User: The target is an AraC effector-binding domain-containing protein from Falsigemmobacter: MYPVRVTTLETQPMLLMPWTGPYAEVEKGFEKLEEILAGARVFAPEVEAIVGIYLDDPSTTPPADQRADLGVLMSEILAAPEGMTPAELSPGRYAVLTHKGGFDSLMKAWCWFYEDWMPGSGEQIDDSRKPFELYADSMEPGIQPDDAEILICVPVAG

The starting nanobody is: QVKLEESGGGLVQAGGSLRLSCAASGSTSRIALIGWFRQAPGKEREFVADIYLSSDTTYYADSVKGRFTIYRDNYKNTVYLQMNSLKPEDTAVYYCNAYRFMRLKHYWGQGTQVTVSS

This is the structural model for those sequences.
Amino acid sequence: MYPVRVTTLETQPMLLMPWTGPYAEVEKGFEKLEEILAGARVFAPEVEAIVGIYLDDPSTTPPADQRADLGVLMSEILAAPEGMTPAELSPGRYAVLTHKGGFDSLMKAWCWFYEDWMPGSGEQIDDSRKPFELYADSMEPGIQPDDAEILICVPVAG
Amino acid sequence: QVKLEESGGGLVQAGGSLRLSCAASGSTSRIALIGWFRQAPGKEREFVADIYLSSDTTYYADSVKGRFTIYRDNYKNTVYLQMNSLKPEDTAVYYCNAYRFMRLKHYWGQGTQVTVSS
Repeated sequence: MYPVRVTTLETQPMLLMPWTGPYAEVEKGFEKLEEILAGARVFAPEVEAIVGIYLDDPSTTPPADQRADLGVLMSEILAAPEGMTPAELSPGRYAVLTHKGGFDSLMKAWCWFYEDWMPGSGEQIDDSRKPFELYADSMEPGIQPDDAEILICVPVAG
Repeated sequence: QVKLEESGGGLVQAGGSLRLSCAASGSTSRIALIGWFRQAPGKEREFVADIYLSSDTTYYADSVKGRFTIYRDNYKNTVYLQMNSLKPEDTAVYYCNAYRFMRLKHYWGQGTQVTVSS
């Protein structure tokens, strides 16, 4: 069981890099993202969150063909680095699951969210928008060097 | 937590050289960059140089290019700033900075004074 809240998210500028490959290997995509942003000198505090947007259904898409947009939420965008495209976070209502732990338990959180929480919630998934993960530096309690707080954001109707 | 320990500051005459060092300890496994900022009295803290630890790619402020060299040694997570041809304008407190990309967090040292006399 995970904490879930339903909230309205406002639009926000993003810089996105396309990534194709098995979602199980998405950490390699985030390593590439880090390389691009370091070279372009794009860092906190202007970077407010790291984002992963999953474009395909992994149960029906072969792993080598799975697509994601990996990137960052920005306070503002002055210029997009080579290899990245400016975009905007889709505004609206989202169900937001808070996951504490590493990547090893992340799939379990996604499965629970869709299979256990969503059916009993009274919410309806909005298929016109893509679900996404946010990684933010607002973790409590205290500093956990290897653990991350990951928000799983699923768009819902209303 | 990342802990940063700086050393190597001091007083030097113009045209001289100093080498600063920064040793990172604690939760260091995901540090992307280690580098240096400086702050002169009455001025904002400004970037000097850093090194991307995955590739040893280096970046320099225009004001120090050609005079300062940043590098790391074989002991990992220790970064040096070799400062040559020092000018009075280089006088400042120099701060080590480490950046963890996946945590979006900058860590700072306590600073070491560099004074360049004319």

Where do they meet?

Model: Numbering each chain sequentially, the site spans an acidic target helix carrying E34 and E35, a loop with R41, F43 and A44, and a strand around I50. Nanobody CDR1 and CDR2 face the helix and loop, while CDR3 also reaches the strand. All structures and outcomes here are computed predictions, untested by experiment.

User: Should S27N with F101L go into affinity maturation?

Model: No; predicted binding falls sharply, with no reliable pose. Binder S27 has no steady contact, whereas F101 in CDR3 nestles against target L33, E34, L37 and I50. Leucine may underfill that largely hydrophobic patch, though the two effects aren't separated.

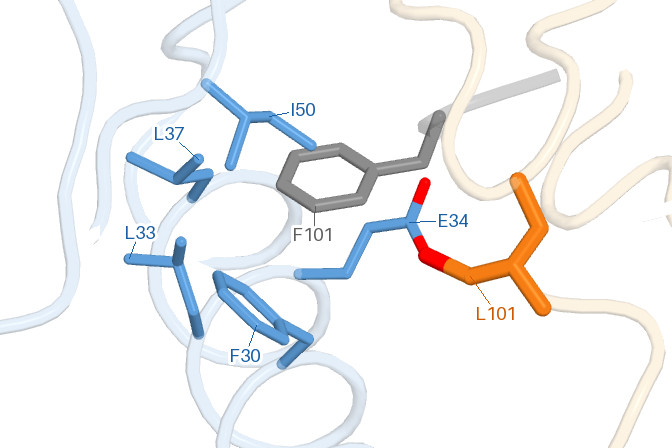
F101L beside target F30, L33, E34, L37 and I50, with the old side chain gray, the new orange and target residues blue. Each close-up shows one of several predicted models, with close polar atoms joined by dashes; the text counts only contacts that most of the models share.

User: Is the L33P, L104Y mutant worth pursuing?

Model: No, it is predicted to bind far worse and cannot be placed confidently. Binder L33 in CDR1 normally meets target F43, and L104 lies along target V47 through I50. Proline could distort CDR1, or tyrosine could crowd the strand.

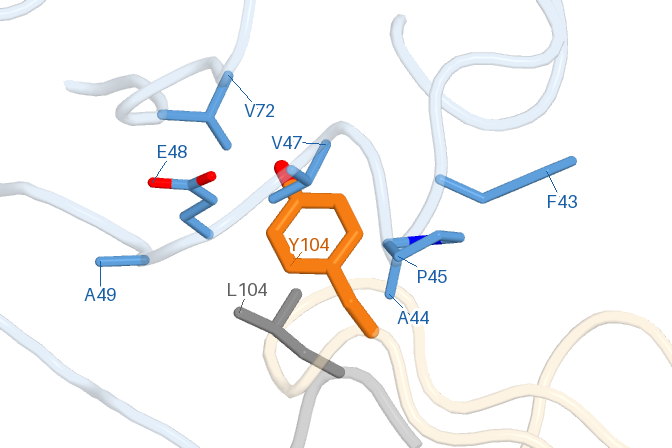
L104Y, overlaid on the parent's pose, near target F43, V47, E48 and A49.

User: True or false: Y59L changes binding very little.

Model: False; modelled binding deteriorates greatly, leaving the pose uncertain. This CDR2 tyrosine rests against target G39 and R41, and its flat ring probably covers them in a way branched leucine cannot.

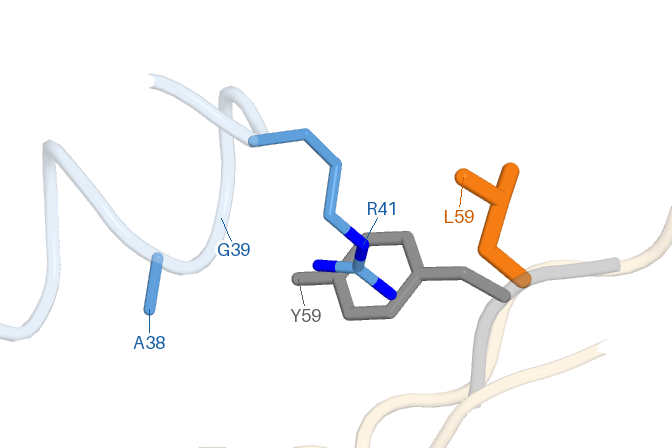
Y59L with target A38, G39 and R41.

User: Predict the effect of R103E on complex formation.

Model: It is predicted to be favoured, so this becomes the parent sequence. The CDR3 arginine hydrogen-bonds to the target's P145 backbone, while glutamate only grazes D137 and P145. These contacts don't explain the gain.

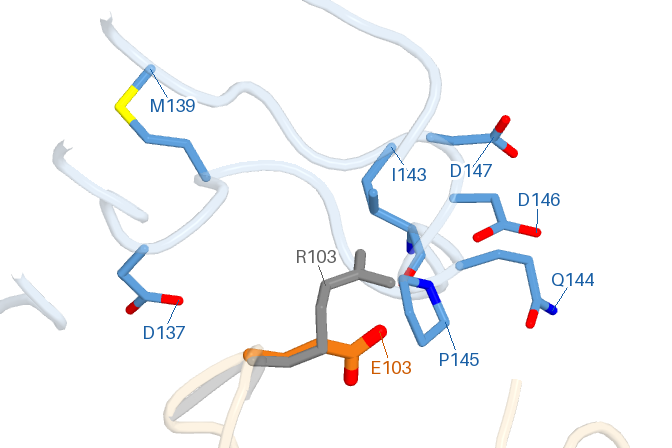
R103E near target D137, M139 and P145.

User: Would dropping Y59E with F101K mean missing a better binder?

Model: No, drop it; expected binding declines steeply, and no dependable pose emerges. Charged side chains replace the rings facing target R41 and the L37/I50 patch. Lost packing or the cost of burying lysine could be responsible.

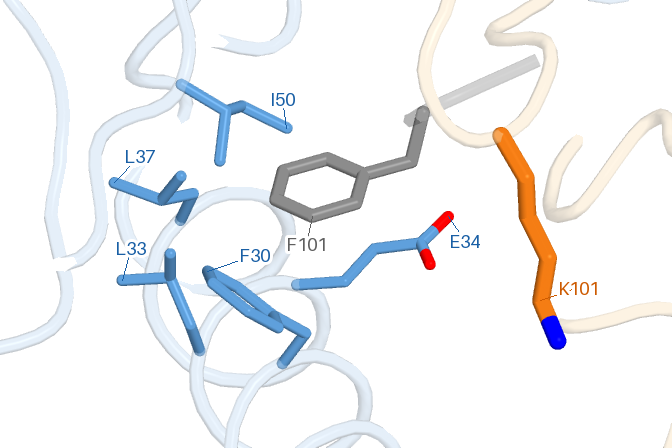
F101K among target F30, L33, E34, L37 and I50.

User: Should S54R with M102S go forward?

Model: Yes; the pair boosts predicted binding and joins the parent sequence. In CDR2, S54 only skims target E34, but arginine forms salt bridges with E31 and E34, complementing the acidic helix. Serine at binder 102 gives up methionine's packing against target F30, I50 and Y135, while binder F101 gains target V72. This mutant alone can't apportion the credit.

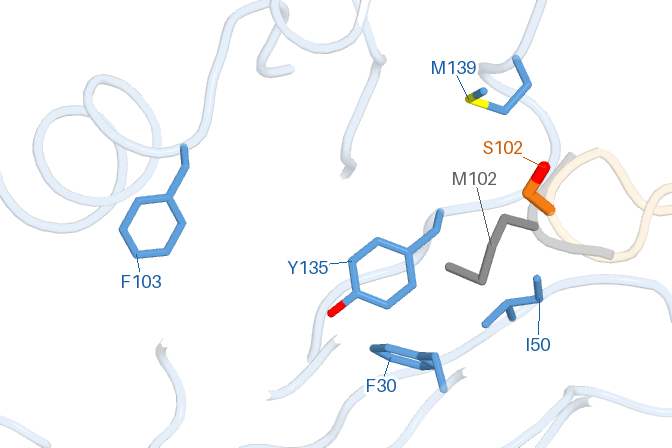
M102S beside target F30, I50 and Y135.

User: Is A32S with R100V worth pursuing?

Model: Yes, it is predicted to bind better, and both are carried forward. Serine in CDR1 keeps alanine's contact with target E34 and adds a hydrogen bond to it. Binder position 100 has no steady contact either way, and binder H106 loses its packing against target A44. The new bond may help, but so might an indirect effect of valine.

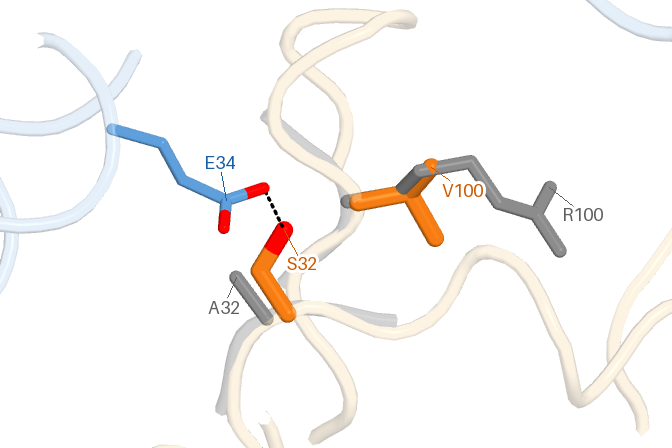
A32S and R100V with target E34.

User: True or false: S29D changes binding very little.

Model: True, as modelled. Neither serine nor aspartate at this CDR1 position engages the target steadily, and the parent sequence stays.

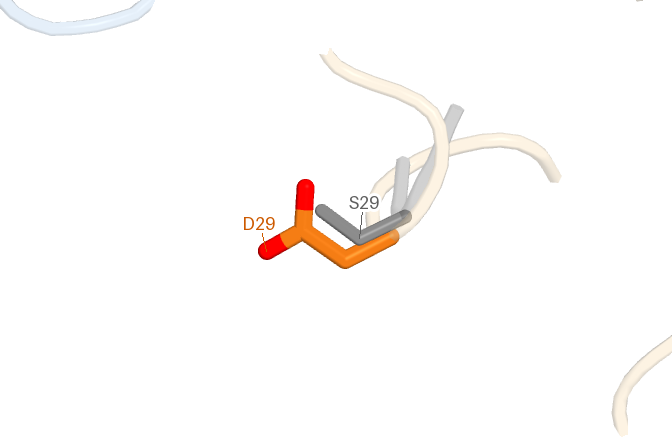
S29D, with no target residue close enough to draw.

User: What do Y99W and S102F do to complex formation?

Model: It is predicted to be strongly disfavoured. Y99 in CDR3 lies against target F43 and A44 and hydrogen-bonds to the A44 backbone; tryptophan meets A38 and F43 without that bond. Binder F102 gains target F30, I50, F103 and Y135, but binder H106 loses its own A44 bond, and binder F47 replaces Y59 against target R41. Extra hydrophobic contact apparently can't offset this rearrangement.

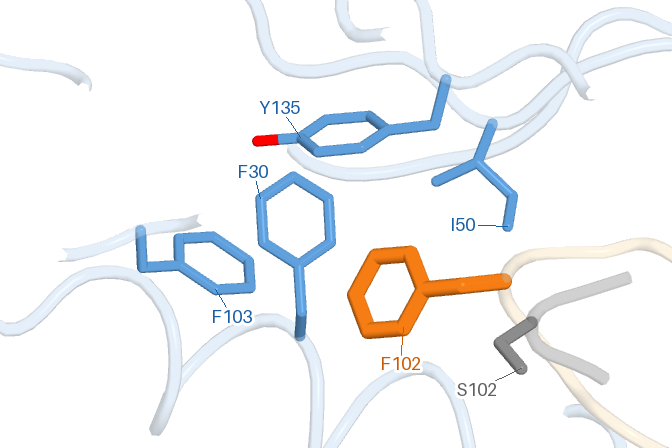
S102F among target F30, I50, F103 and Y135.

User: If I drop S102F with H106V, do I miss a better binder?

Model: No; predicted binding declines. Phenylalanine reaches target F30, where serine only brushes I50 and S138, but valine loses histidine's bond to the target's A44 backbone. Binder R54 also loses its salt bridge to target E31. These polar losses may outweigh the added packing.

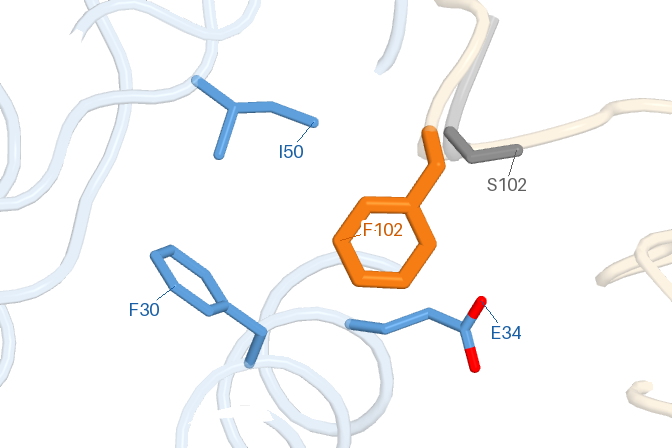
S102F near target F30, E34 and I50.

User: Should L33Y with D50V go into affinity maturation?

Model: No; the pair severely undermines computed binding and gives no trustworthy pose. Binder L33 fits against target A38 and F43, where tyrosine may be too bulky. Binder D50 in CDR2 forms a salt bridge with target R41, which valine cannot do.

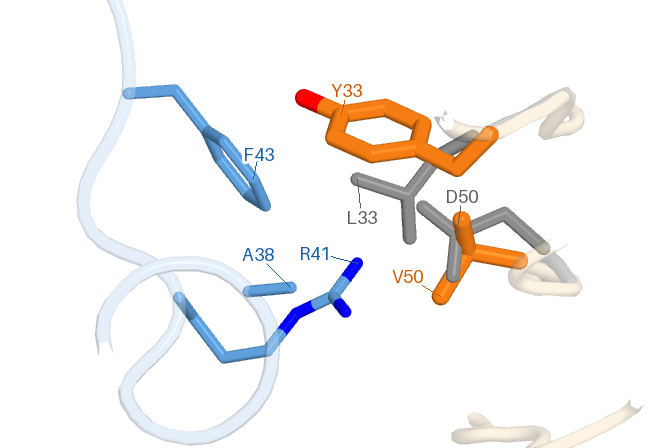
L33Y and D50V, overlaid on the parent's pose, with target A38, R41 and F43.

User: Is Y99W with E103D worth pursuing?

Model: No, it is expected to bind worse. Tryptophan again trades target A44 for A38, while binder 103 merely shifts a faint contact from target S138 to D137. Binder K105 gains a bond to the target's M139 backbone, but binder Y52 loses one to E34. Both tryptophan mutants suffer, which casts suspicion on Y99W without isolating it.

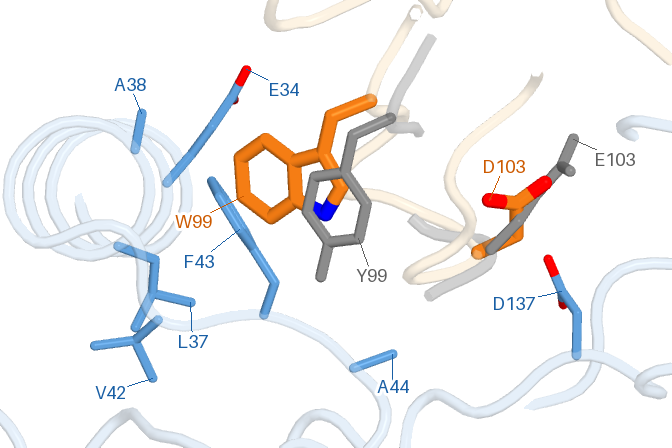
Y99W and E103D with target A38, F43, A44 and D137.

User: True or false: Y99V changes binding very little.

Model: False; predicted binding deteriorates greatly. Valine keeps target F43 but loses A44, and the binder's R54 bridge to target E31 and Y59 packing against target R41 disappear. Since tryptophan also misses the A44 bond, tyrosine's reach and hydroxyl probably both matter.

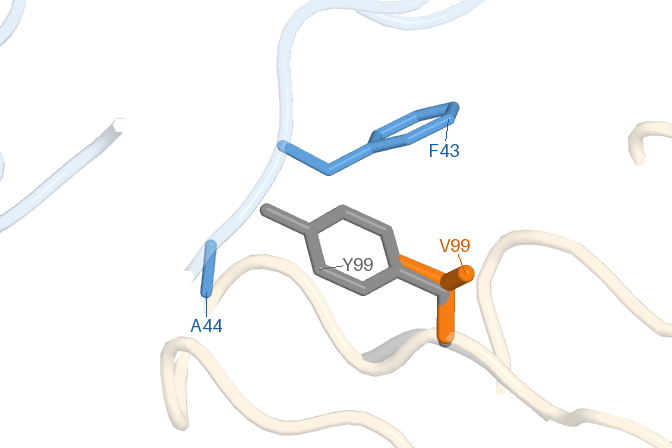
Y99V beside target F43 and A44.

User: Predict the effect of S102M on complex formation.

Model: It is predicted to be about unchanged, so the parent sequence keeps serine. Methionine firms up a marginal contact with target I50 to no evident benefit. That suggests S54R supplies the gain in its pairing with M102S.

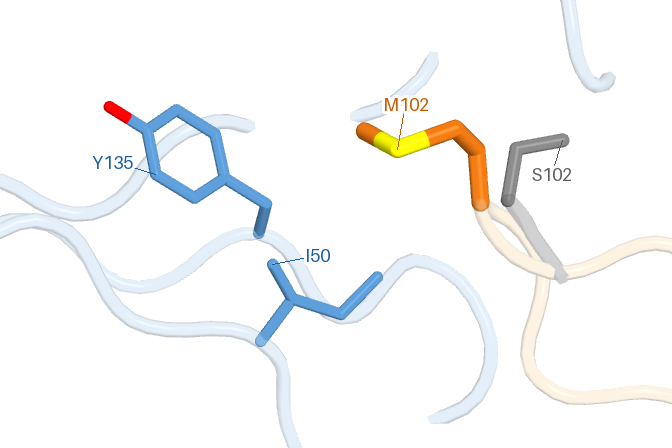
S102M with target I50 and Y135.

User: Would dropping E103Q mean missing a better binder?

Model: No, modelled binding is about the same, and glutamate stays. Glutamate brushes target S138; glutamine brushes D137 and S138. Negative charge seems dispensable here, so R103E may help mainly by removing arginine.

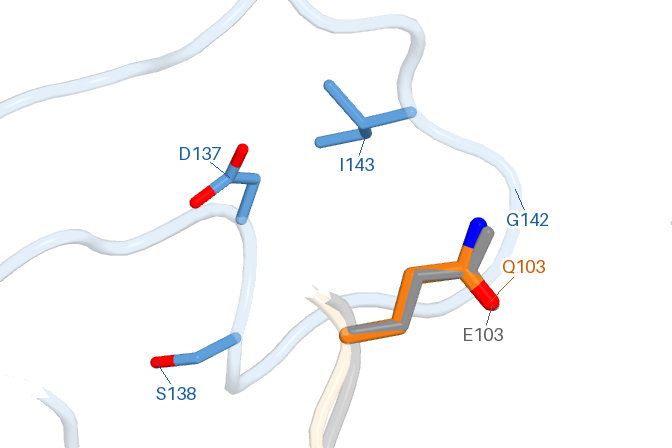
E103Q near target D137, S138, G142 and I143.

User: Should S32R with Y52R go forward?

Model: No; predicted binding is far weaker, without a convincing pose. Binder S32 and Y52 both hydrogen-bond to target E34, and the CDR2 tyrosine also lies along E34, E35 and A38. Arginines match the helix's charge but probably spoil this close fit.

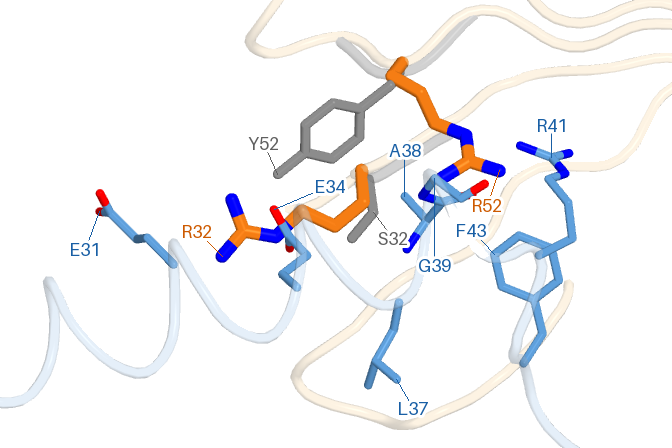
S32R and Y52R, overlaid on the parent's pose, near target E31, E34 and A38.

User: Which design is best overall?

Model: The one carrying A32S, S54R, R100V, M102S and R103E, predicted to bind far better than the start, with a confidently modelled interface: QVKLEESGGGLVQAGGSLRLSCAASGSTSRISLIGWFRQAPGKEREFVADIYLRSDTTYYADSVKGRFTIYRDNYKNTVYLQMNSLKPEDTAVYYCNAYVFSELKHYWGQGTQVTVSS

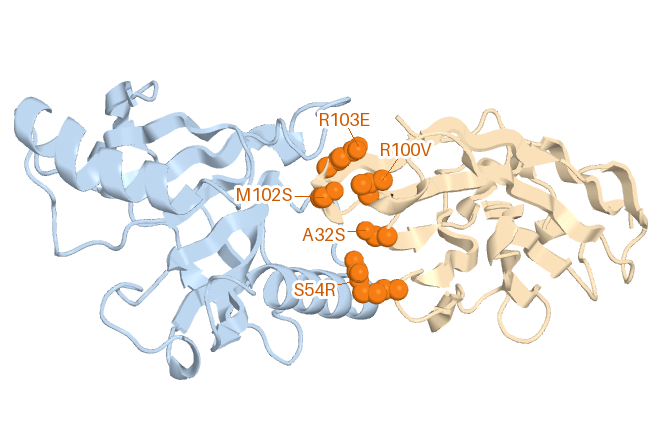
The final complex, with the target pale blue, the binder pale orange and side chains differing from the start as orange spheres.

User: What does this target want from a binder?

Model: Along the acidic helix, the predictions favour hydrogen-bond donors at binder S32 and Y52, and a positive charge at R54. At the target loop, they favour acidic D50 and aromatic Y59 against target R41, leucine at binder 33 against F43, and binder Y99 and H106 bonding to the A44 backbone. Hydrophobic binder F101 and L104 cover the patch around target I50.

The case is clearest for keeping tyrosines 59 and 99, since the other assignments rest on paired substitutions. The predictions argue against arginine at binder 103, arginines at 32 and 52 together, and adding bulk at 102 while sacrificing hydrogen bonds to the target loop.